Designing a minibinder against a nucleotidyltransferase domain

The target is a nucleotidyltransferase domain-containing protein from the Terrabacteria group.

Target sequence: MSSEKGKGEQVATKLPEGDLLQRILEKIVRGYAPERVILFGSYAYGEPRPESDIDLLIIKETERRPLERWVELKRLLRDRNRLIAVSPLVYTPEEVRERLAMGDMFLEEVLKSGEVLYERPSGSRQ

Starting binder sequence: MTELERILIELPPGRAAYLLQNRLFDAVEDGDADLIEEIREVVDRYPDRFPPDDLREFYRALRELR

Structure prediction before any mutation:
Amino acid sequence: MSSEKGKGEQVATKLPEGDLLQRILEKIVRGYAPERVILFGSYAYGEPRPESDIDLLIIKETERRPLERWVELKRLLRDRNRLIAVSPLVYTPEEVRERLAMGDMFLEEVLKSGEVLYERPSGSRQ
Amino acid sequence: MTELERILIELPPGRAAYLLQNRLFDAVEDGDADLIEEIREVVDRYPDRFPPDDLREFYRALRELR
Repeated sequence: MSSEKGKGEQVATKLPEGDLLQRILEKIVRGYAPERVILFGSYAYGEPRPESDIDLLIIKETERRPLERWVELKRLLRDRNRLIAVSPLVYTPEEVRERLAMGDMFLEEVLKSGEVLYERPSGSRQ
Repeated sequence: MTELERILIELPPGRAAYLLQNRLFDAVEDGDADLIEEIREVVDRYPDRFPPDDLREFYRALRELR
């Protein structure tokens, strides 16, 4: 109980509704089936304001173009009753490797300082 | 200086690109043609503020929205 409470619980205390992030994550995992979901930005390592978006890096093996991935996720997460917007950033595993090799300092910060919310177990079917 | 210009000028290039891409995609979903044009104009004015791959994808997205 004690040690495992800190990661997800710390992020949850910054949100106006304590299980909001868990519900968002469950929609993404069930509806998009990503390889990994990482929380970054003000809710992970900054000072969130009431108008701050929930920033998520979603790593997903896909042949879709970036705009199509974004539209898919925004449609999946559409909730007219939710006051906090979700801003997805979707890369394939190969795109992550390529950007890191090129020295993408923004992505480096997201991976270094972000909070891993989900990682697909090895051997899972897609 | 507009908010969009501030994002491009004051933030690190990768973060600026991320924020403007999200603003563009939101404007598309909302059908806000004025905002789409404003974003395009700001990016056109400061193209060197983007990593090359992000700039290429931004203009690809703009073309696909038509």

All structures and outcomes here are computed rather than measured, with each design judged at its predicted binding interface.

What does R15K/E57K do to the starting design?

Prediction: The candidate comes out behind. The binder's Arg15, on helix 2, originally rests against target Phe106, and its Glu57, on helix 4, against target Pro66. The lysines shorten one side chain and reverse the other's charge, but the candidate cannot be placed reliably on the target, so the cause stays open.

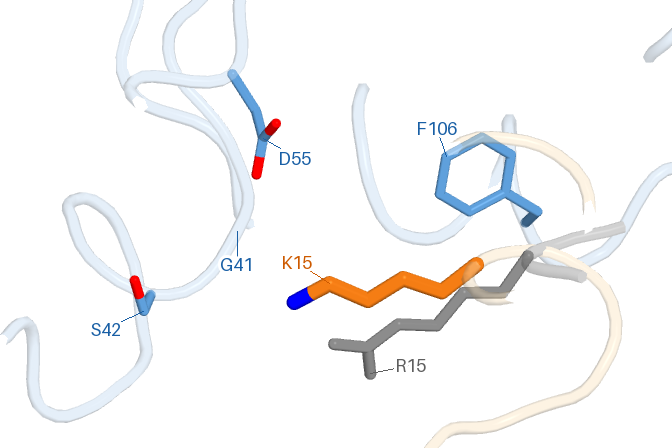
R15K near target Gly41, Ser42, Asp55 and Phe106, with the old side chain gray, the new one orange and target residues blue. Throughout, dashed lines are the polar contacts of just the one model drawn; a bond that most other predictions lack is treated as absent in the text.

How does F25L/E64A fare?

Prediction: It falls behind the starting design. There, binder Phe25 on helix 2 lies against target Leu67 and Trp70, while binder Glu64 on helix 4 forms a salt bridge with target Arg65. The new arrangement is uncertain; losing the ring, the charge or both could be responsible.

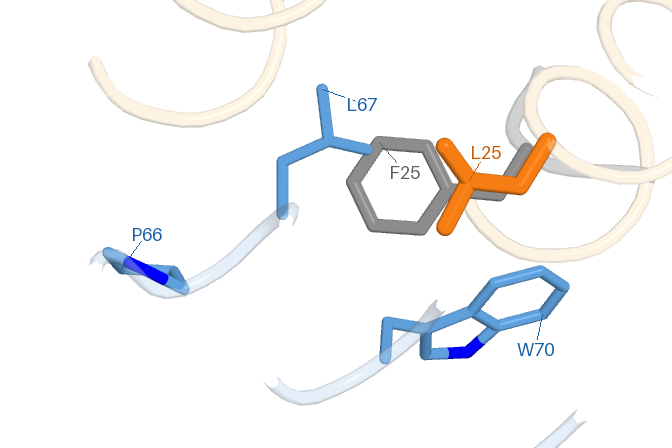
F25L beside target Pro66, Leu67 and Trp70.

What happens with F25W/E57R?

Prediction: The starting design stays ahead. Tryptophan enlarges the binder ring facing target Leu67 and Trp70, and arginine reverses the charge beside target Pro66. Either might fit poorly, though no dependable model of the complex emerges to tell them apart.

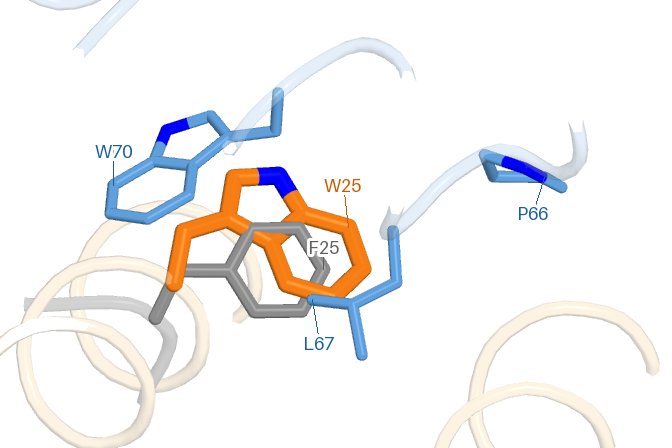
F25W with target Pro66, Leu67 and Trp70.

Where does R56E/E64A land?

Prediction: Behind the starting design. Binder Arg56, on helix 4, has no lasting target contact, whereas Glu64 pairs with target Arg65. Alanine cannot keep that salt bridge, but the candidate's placement is unclear and the charge reversal may also matter.

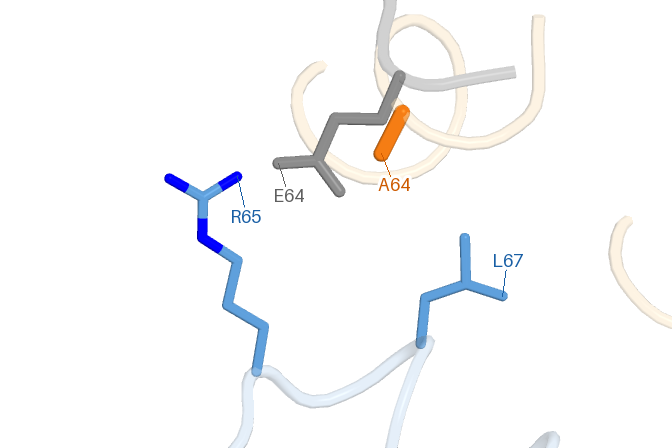
E64A overlaid on the earlier design's pose, near target Arg65 and Leu67.

What follows from D26E/E29Y, both on helix 2?

Prediction: This candidate comes out ahead and becomes the best design so far. Binder Asp26 and Glu29 both lean on target Trp70 and form salt bridges with target Lys74 and Arg78, respectively. The substitutions give up both bridges. Glu26 still touches Trp70, although it sits near the like charge of target Asp53. Tyr29 covers target Trp70 and Val71 and hydrogen-bonds to Arg78, while binder Phe25 gains contact with target Pro66. Broader nonpolar contact along this target helix plausibly outweighs the lost charge pairs.

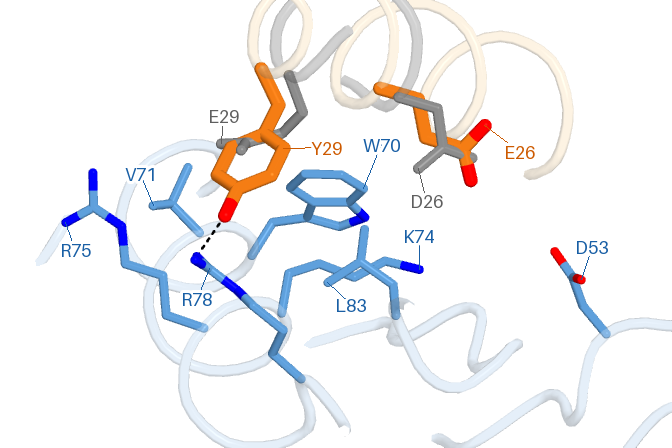
D26E/E29Y among target residues including Asp53, Trp70, Val71, Lys74 and Arg78.

How does Y18R/F25Y/E26F compare with that design?

Prediction: It comes out far behind, with no trustworthy placement. Binder Tyr18, on helix 2, sits among target Phe40, Asp55, Leu89 and Phe106, a largely nonpolar site that may suit arginine poorly. The added hydroxyl at binder position 25 and the new ring at 26, both by target Trp70, could contribute too.

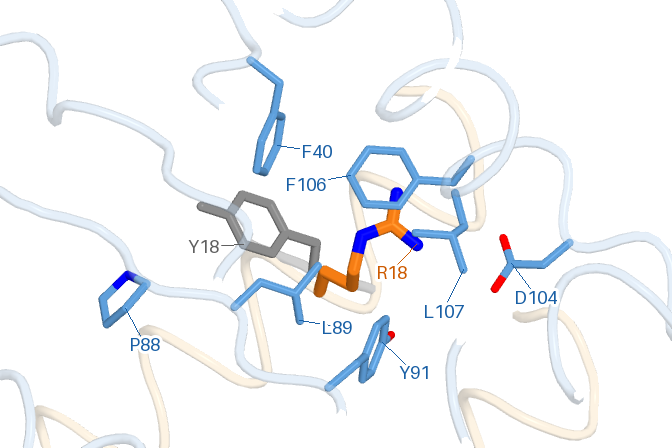
Y18R overlaid on the earlier design's pose, near target Phe40, Leu89, Tyr91 and Phe106.

What is the effect of G14I/D53E/E57Q?

Prediction: The candidate drops far behind the best design so far. Binder Gly14 on helix 2 grazes target Phe106; on helix 4, Asp53 meets target Met102 and Glu57 brushes target Pro66 and Arg99. Isoleucine may crowd a spot where glycine fits, but the complex is too uncertain to single out a substitution.

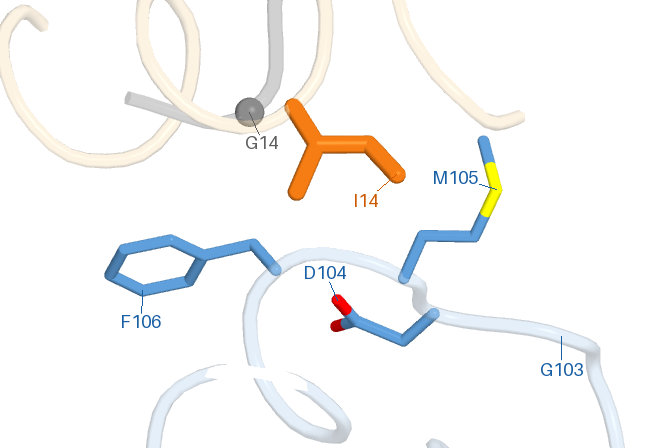
G14I beside target Gly103, Asp104, Met105 and Phe106.

What does Y18F/E64A change?

Prediction: It comes out about level with the best design so far and is not kept. Binder Phe18 gives up tyrosine's hydrogen bonds to target Asp55 and the Ser87 backbone, yet occupies the same site, and binder Asn22 gains a hydrogen bond to the backbone of target Pro88. Ala64 loses the bridge to target Arg65. Gains and losses may cancel, or each may be small.

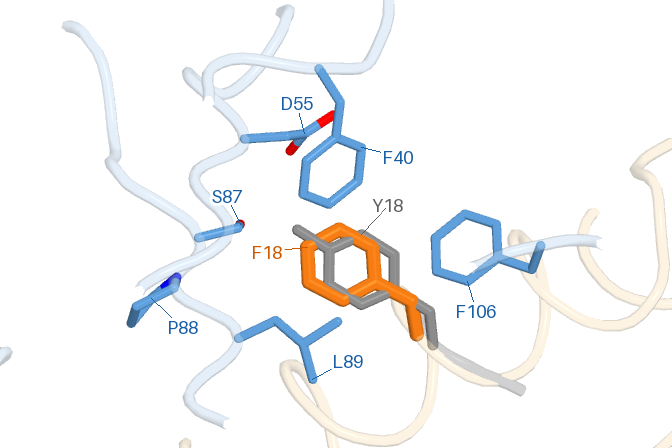
Y18F among target Phe40, Asp55, Ser87, Pro88, Leu89 and Phe106.

How does the binder respond to R15K/F25L?

Prediction: The best design so far remains far ahead. Both substitutions preserve general character while removing a flat group, from Arg15 beside target Phe106 and from Phe25 against target Pro66, Leu67 and Trp70. Shape may therefore matter, although the candidate's own contacts cannot be read reliably.

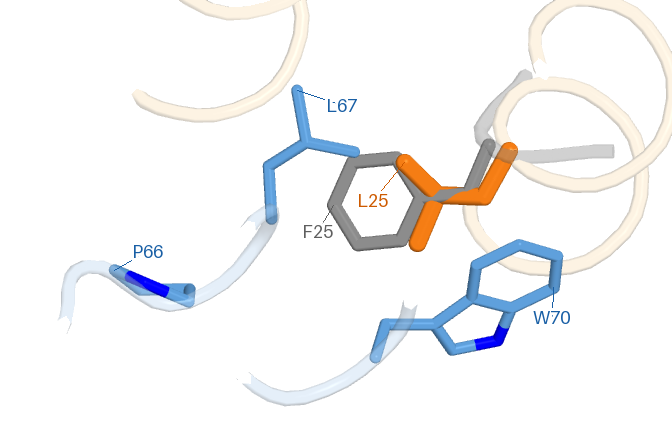
F25L next to target Pro66, Leu67 and Trp70.

What about Y18F/Y29P?

Prediction: This pair lands far behind, without a settled position on the target. Binder Tyr29 contacts target Trp70, Val71 and Arg78; proline removes its ring and tends to disrupt helices. Since Y18F also appears in a level candidate, proline is the likelier cause, though it is not tested alone.

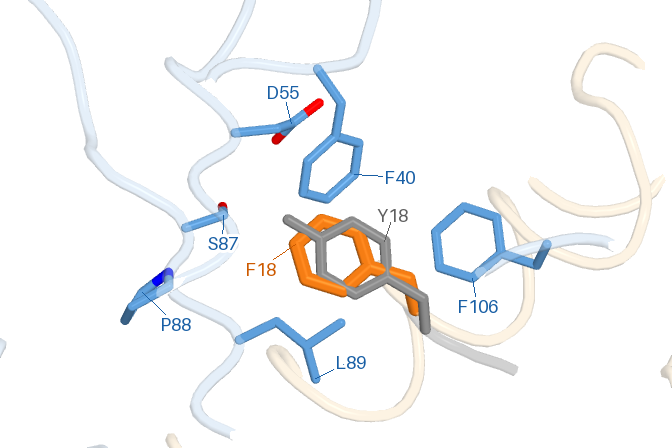
Y18F with nearby target Phe40, Asp55, Leu89 and Phe106.

Where does Y18F/D30N/D53L stand?

Prediction: It moves ahead, and all three substitutions join the best design so far. Binder Phe18 again nestles among target Phe40, Asp55, Ser87, Leu89 and Phe106, and Asn22 again bonds to the backbone of target Pro88. Binder Phe58 now reaches target Leu67. Asn30, on helix 2, makes no steady contact, like the aspartate before it, and Leu53 drops the contact with target Met102. The bridges from binder Asp54 and Glu64 to target Arg99 and Arg65 also disappear. These mixed changes do not reveal which substitution helps.

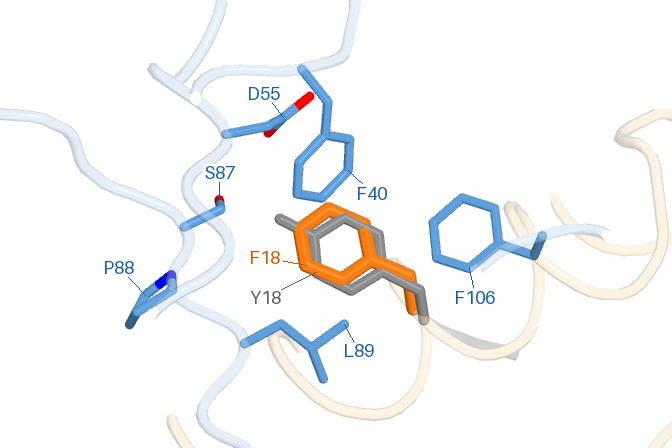
Y18F surrounded by target Phe40, Asp55, Ser87, Pro88, Leu89 and Phe106.

What comes of R15S/E57T?

Prediction: The candidate comes out behind. Binder Ser15 only skims target Phe106, where arginine lies against it, and Thr57 loses glutamate's faint touch on target Arg65. The bond from binder Asn22 to target Pro88 also goes. Serine may be too short to cover the ring, though both substitutions could contribute.

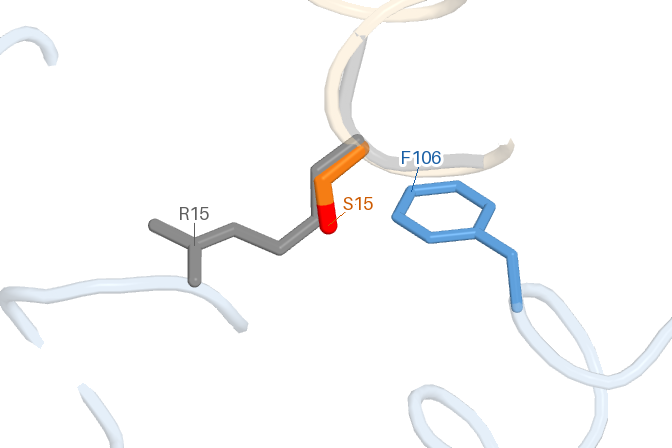
R15S beside target Phe106.

How does R15V/Y29R/E64D turn out?

Prediction: Far behind the best design so far, with its placement unresolved. Valine shortens the binder's reach toward target Phe106, arginine replaces the ring covering target Trp70 and Val71, and aspartate keeps a negative charge at a position near target Glu68. Lost nonpolar contact is one plausible explanation.

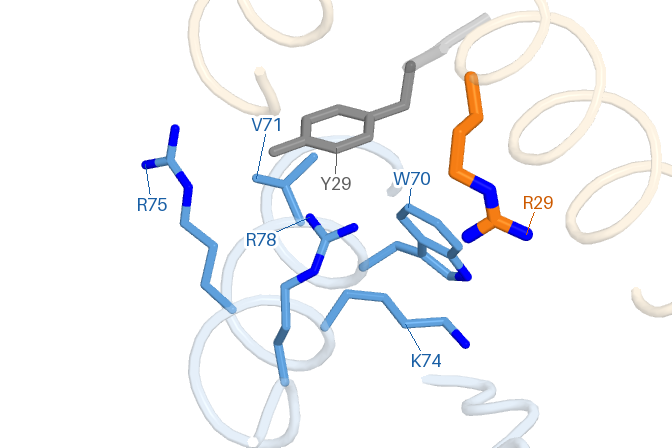
Y29R near target Trp70, Val71, Lys74, Arg75 and Arg78.

What does F25L/L65R bring?

Prediction: It falls far behind. Binder Leu25 keeps target Leu67 and Trp70 but no longer reaches Pro66. On helix 4, binder Leu65 rests against target Glu68 and Val71, whereas Arg65 finds no stable partner. New contacts from binder Gln21 to target Leu89 and binder Val28 to target Leu67 apparently cannot compensate.

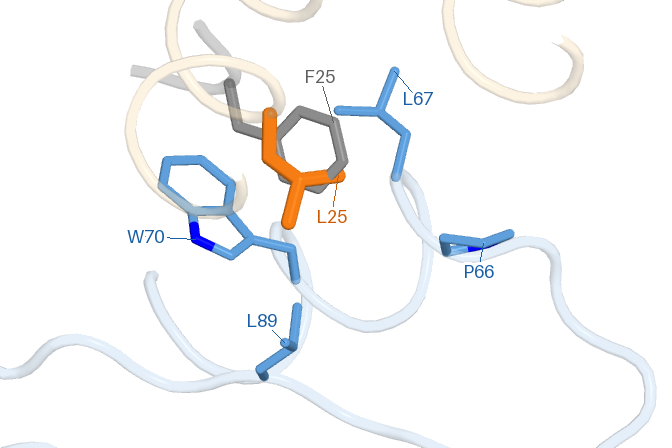
F25L with target Pro66, Leu67, Trp70 and Leu89.

How does L4A/V28I fare?

Prediction: The candidate comes out ahead, and both substitutions are carried forward. Binder position 4, on helix 1, has no steady target contact in either form. On helix 2, Ile28 reaches target Leu67, which valine does not consistently touch, so the extra carbon plausibly extends the nonpolar patch. Elsewhere, binder Leu53 settles against target Arg99 and Met102, binder Asp54 regains its bridge to Arg99, and binder Phe58 leaves Leu67.

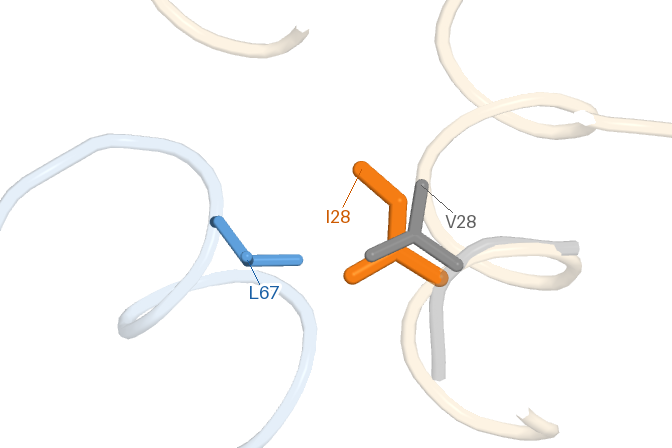
V28I beside target Leu67.

What happens with R15Y/E64A?

Prediction: It is roughly level with the best design so far, which stays unchanged. Binder Tyr15 keeps arginine's contact with target Phe106 and adds target Phe40, while Ala64 gives up the bridge to target Arg65. A ring seems tolerated beside these aromatic residues, at least in this pairing.

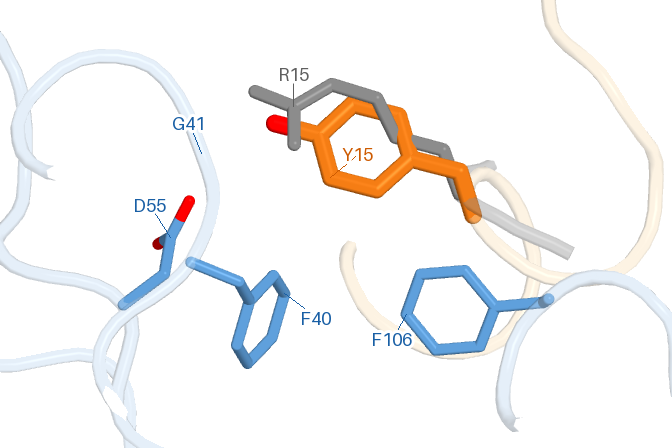
R15Y near target Phe40, Gly41, Asp55 and Phe106.

Where does N22Y/E64V land?

Prediction: It comes out far behind. Binder Asn22, on helix 2, hydrogen-bonds to target Trp70 and the Pro88 backbone; tyrosine touches both but bonds to neither. Val64 loses target Arg65, binder Phe18 loses target Ser87, and binder Asp54 approaches the like charge of target Asp104. Because other candidates lose the Arg65 bridge and stay level, the bulky replacement for Asn22 is the stronger suspect.

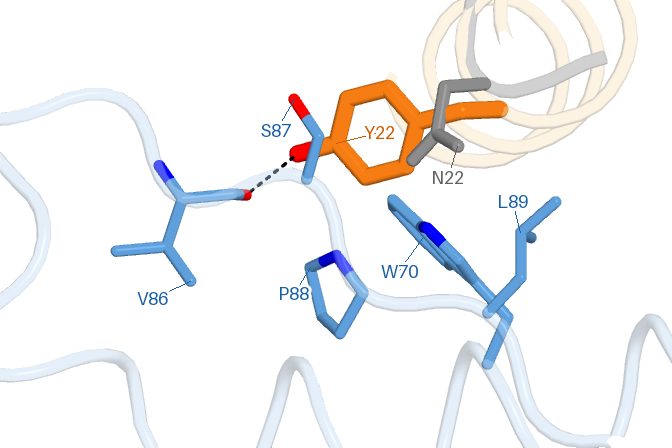
N22Y among target Trp70, Val86, Ser87, Pro88 and Leu89.

What is the effect of Y59R/E64A?

Prediction: This pair pulls ahead and is kept. Binder position 59, on helix 4, has no sustained target contact before or after, and Ala64 loses both its contact and its salt bridge with target Arg65. The contacts do not explain the gain.

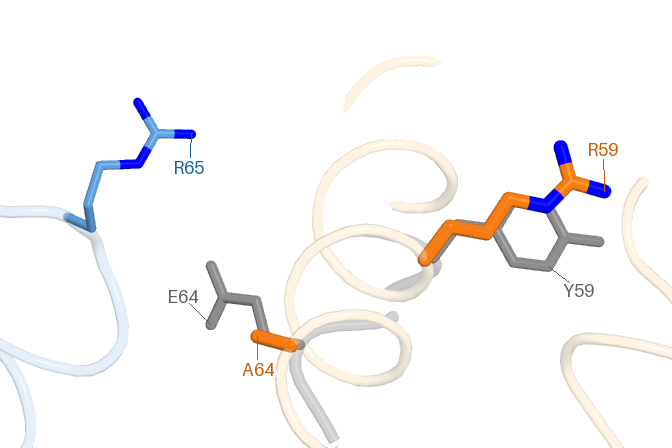
Y59R/E64A with target Arg65.

The best design overall carries L4A/Y18F/D26E/V28I/E29Y/D30N/D53L/Y59R/E64A. It comes out far ahead of the start in the prediction, with a confidently modelled interface.

Final binder sequence: MTEAERILIELPPGRAAFLLQNRLFEAIYNGDADLIEEIREVVDRYPDRFPPLDLREFRRALRALR

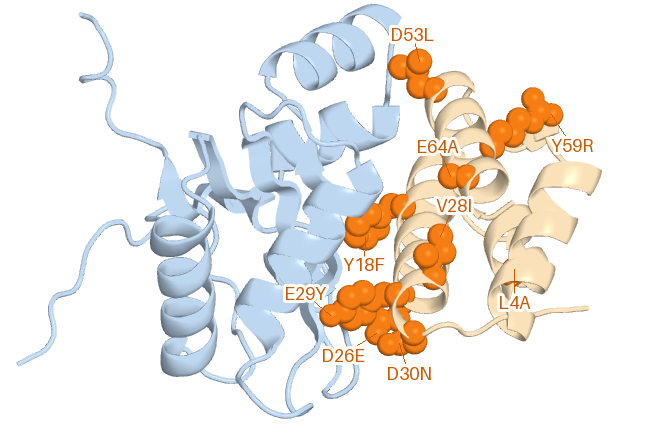
The whole final complex, with the target pale blue, the binder pale orange and side chains that differ from the start as orange spheres.

The predictions favor a binder whose helix 2 covers two largely nonpolar regions of the target. Against target Pro66, Leu67, Trp70 and Val71, they favor phenylalanine at binder position 25, isoleucine at 28 and tyrosine at 29, with Glu26 also touching Trp70. Around target Phe40, Leu89 and Phe106, they favor an aromatic ring at binder position 18, where the hydroxyl appears dispensable, and a large side chain with a flat end, arginine or tyrosine, at 15. Between these regions, the small, polar binder Asn22 supplies hydrogen bonds to target Trp70 and the Pro88 backbone.

On binder helix 4, Leu53 lies against target Glu98, Arg99 and Met102, Asp54 pairs with target Arg99, and Glu57 meets target Pro66. Binder Arg60 touches target Arg65 despite their like charges. The original salt bridges from binder positions 26, 29 and 64 appear optional.

Because substitutions come in groups, the warnings are inferences. In the binder, the predictions favor avoiding leucine, tyrosine or tryptophan at 25; lysine, serine or valine at 15; arginine at 18, 29 or 65; proline at 29; added bulk at 14 or 22; and replacement of Glu57.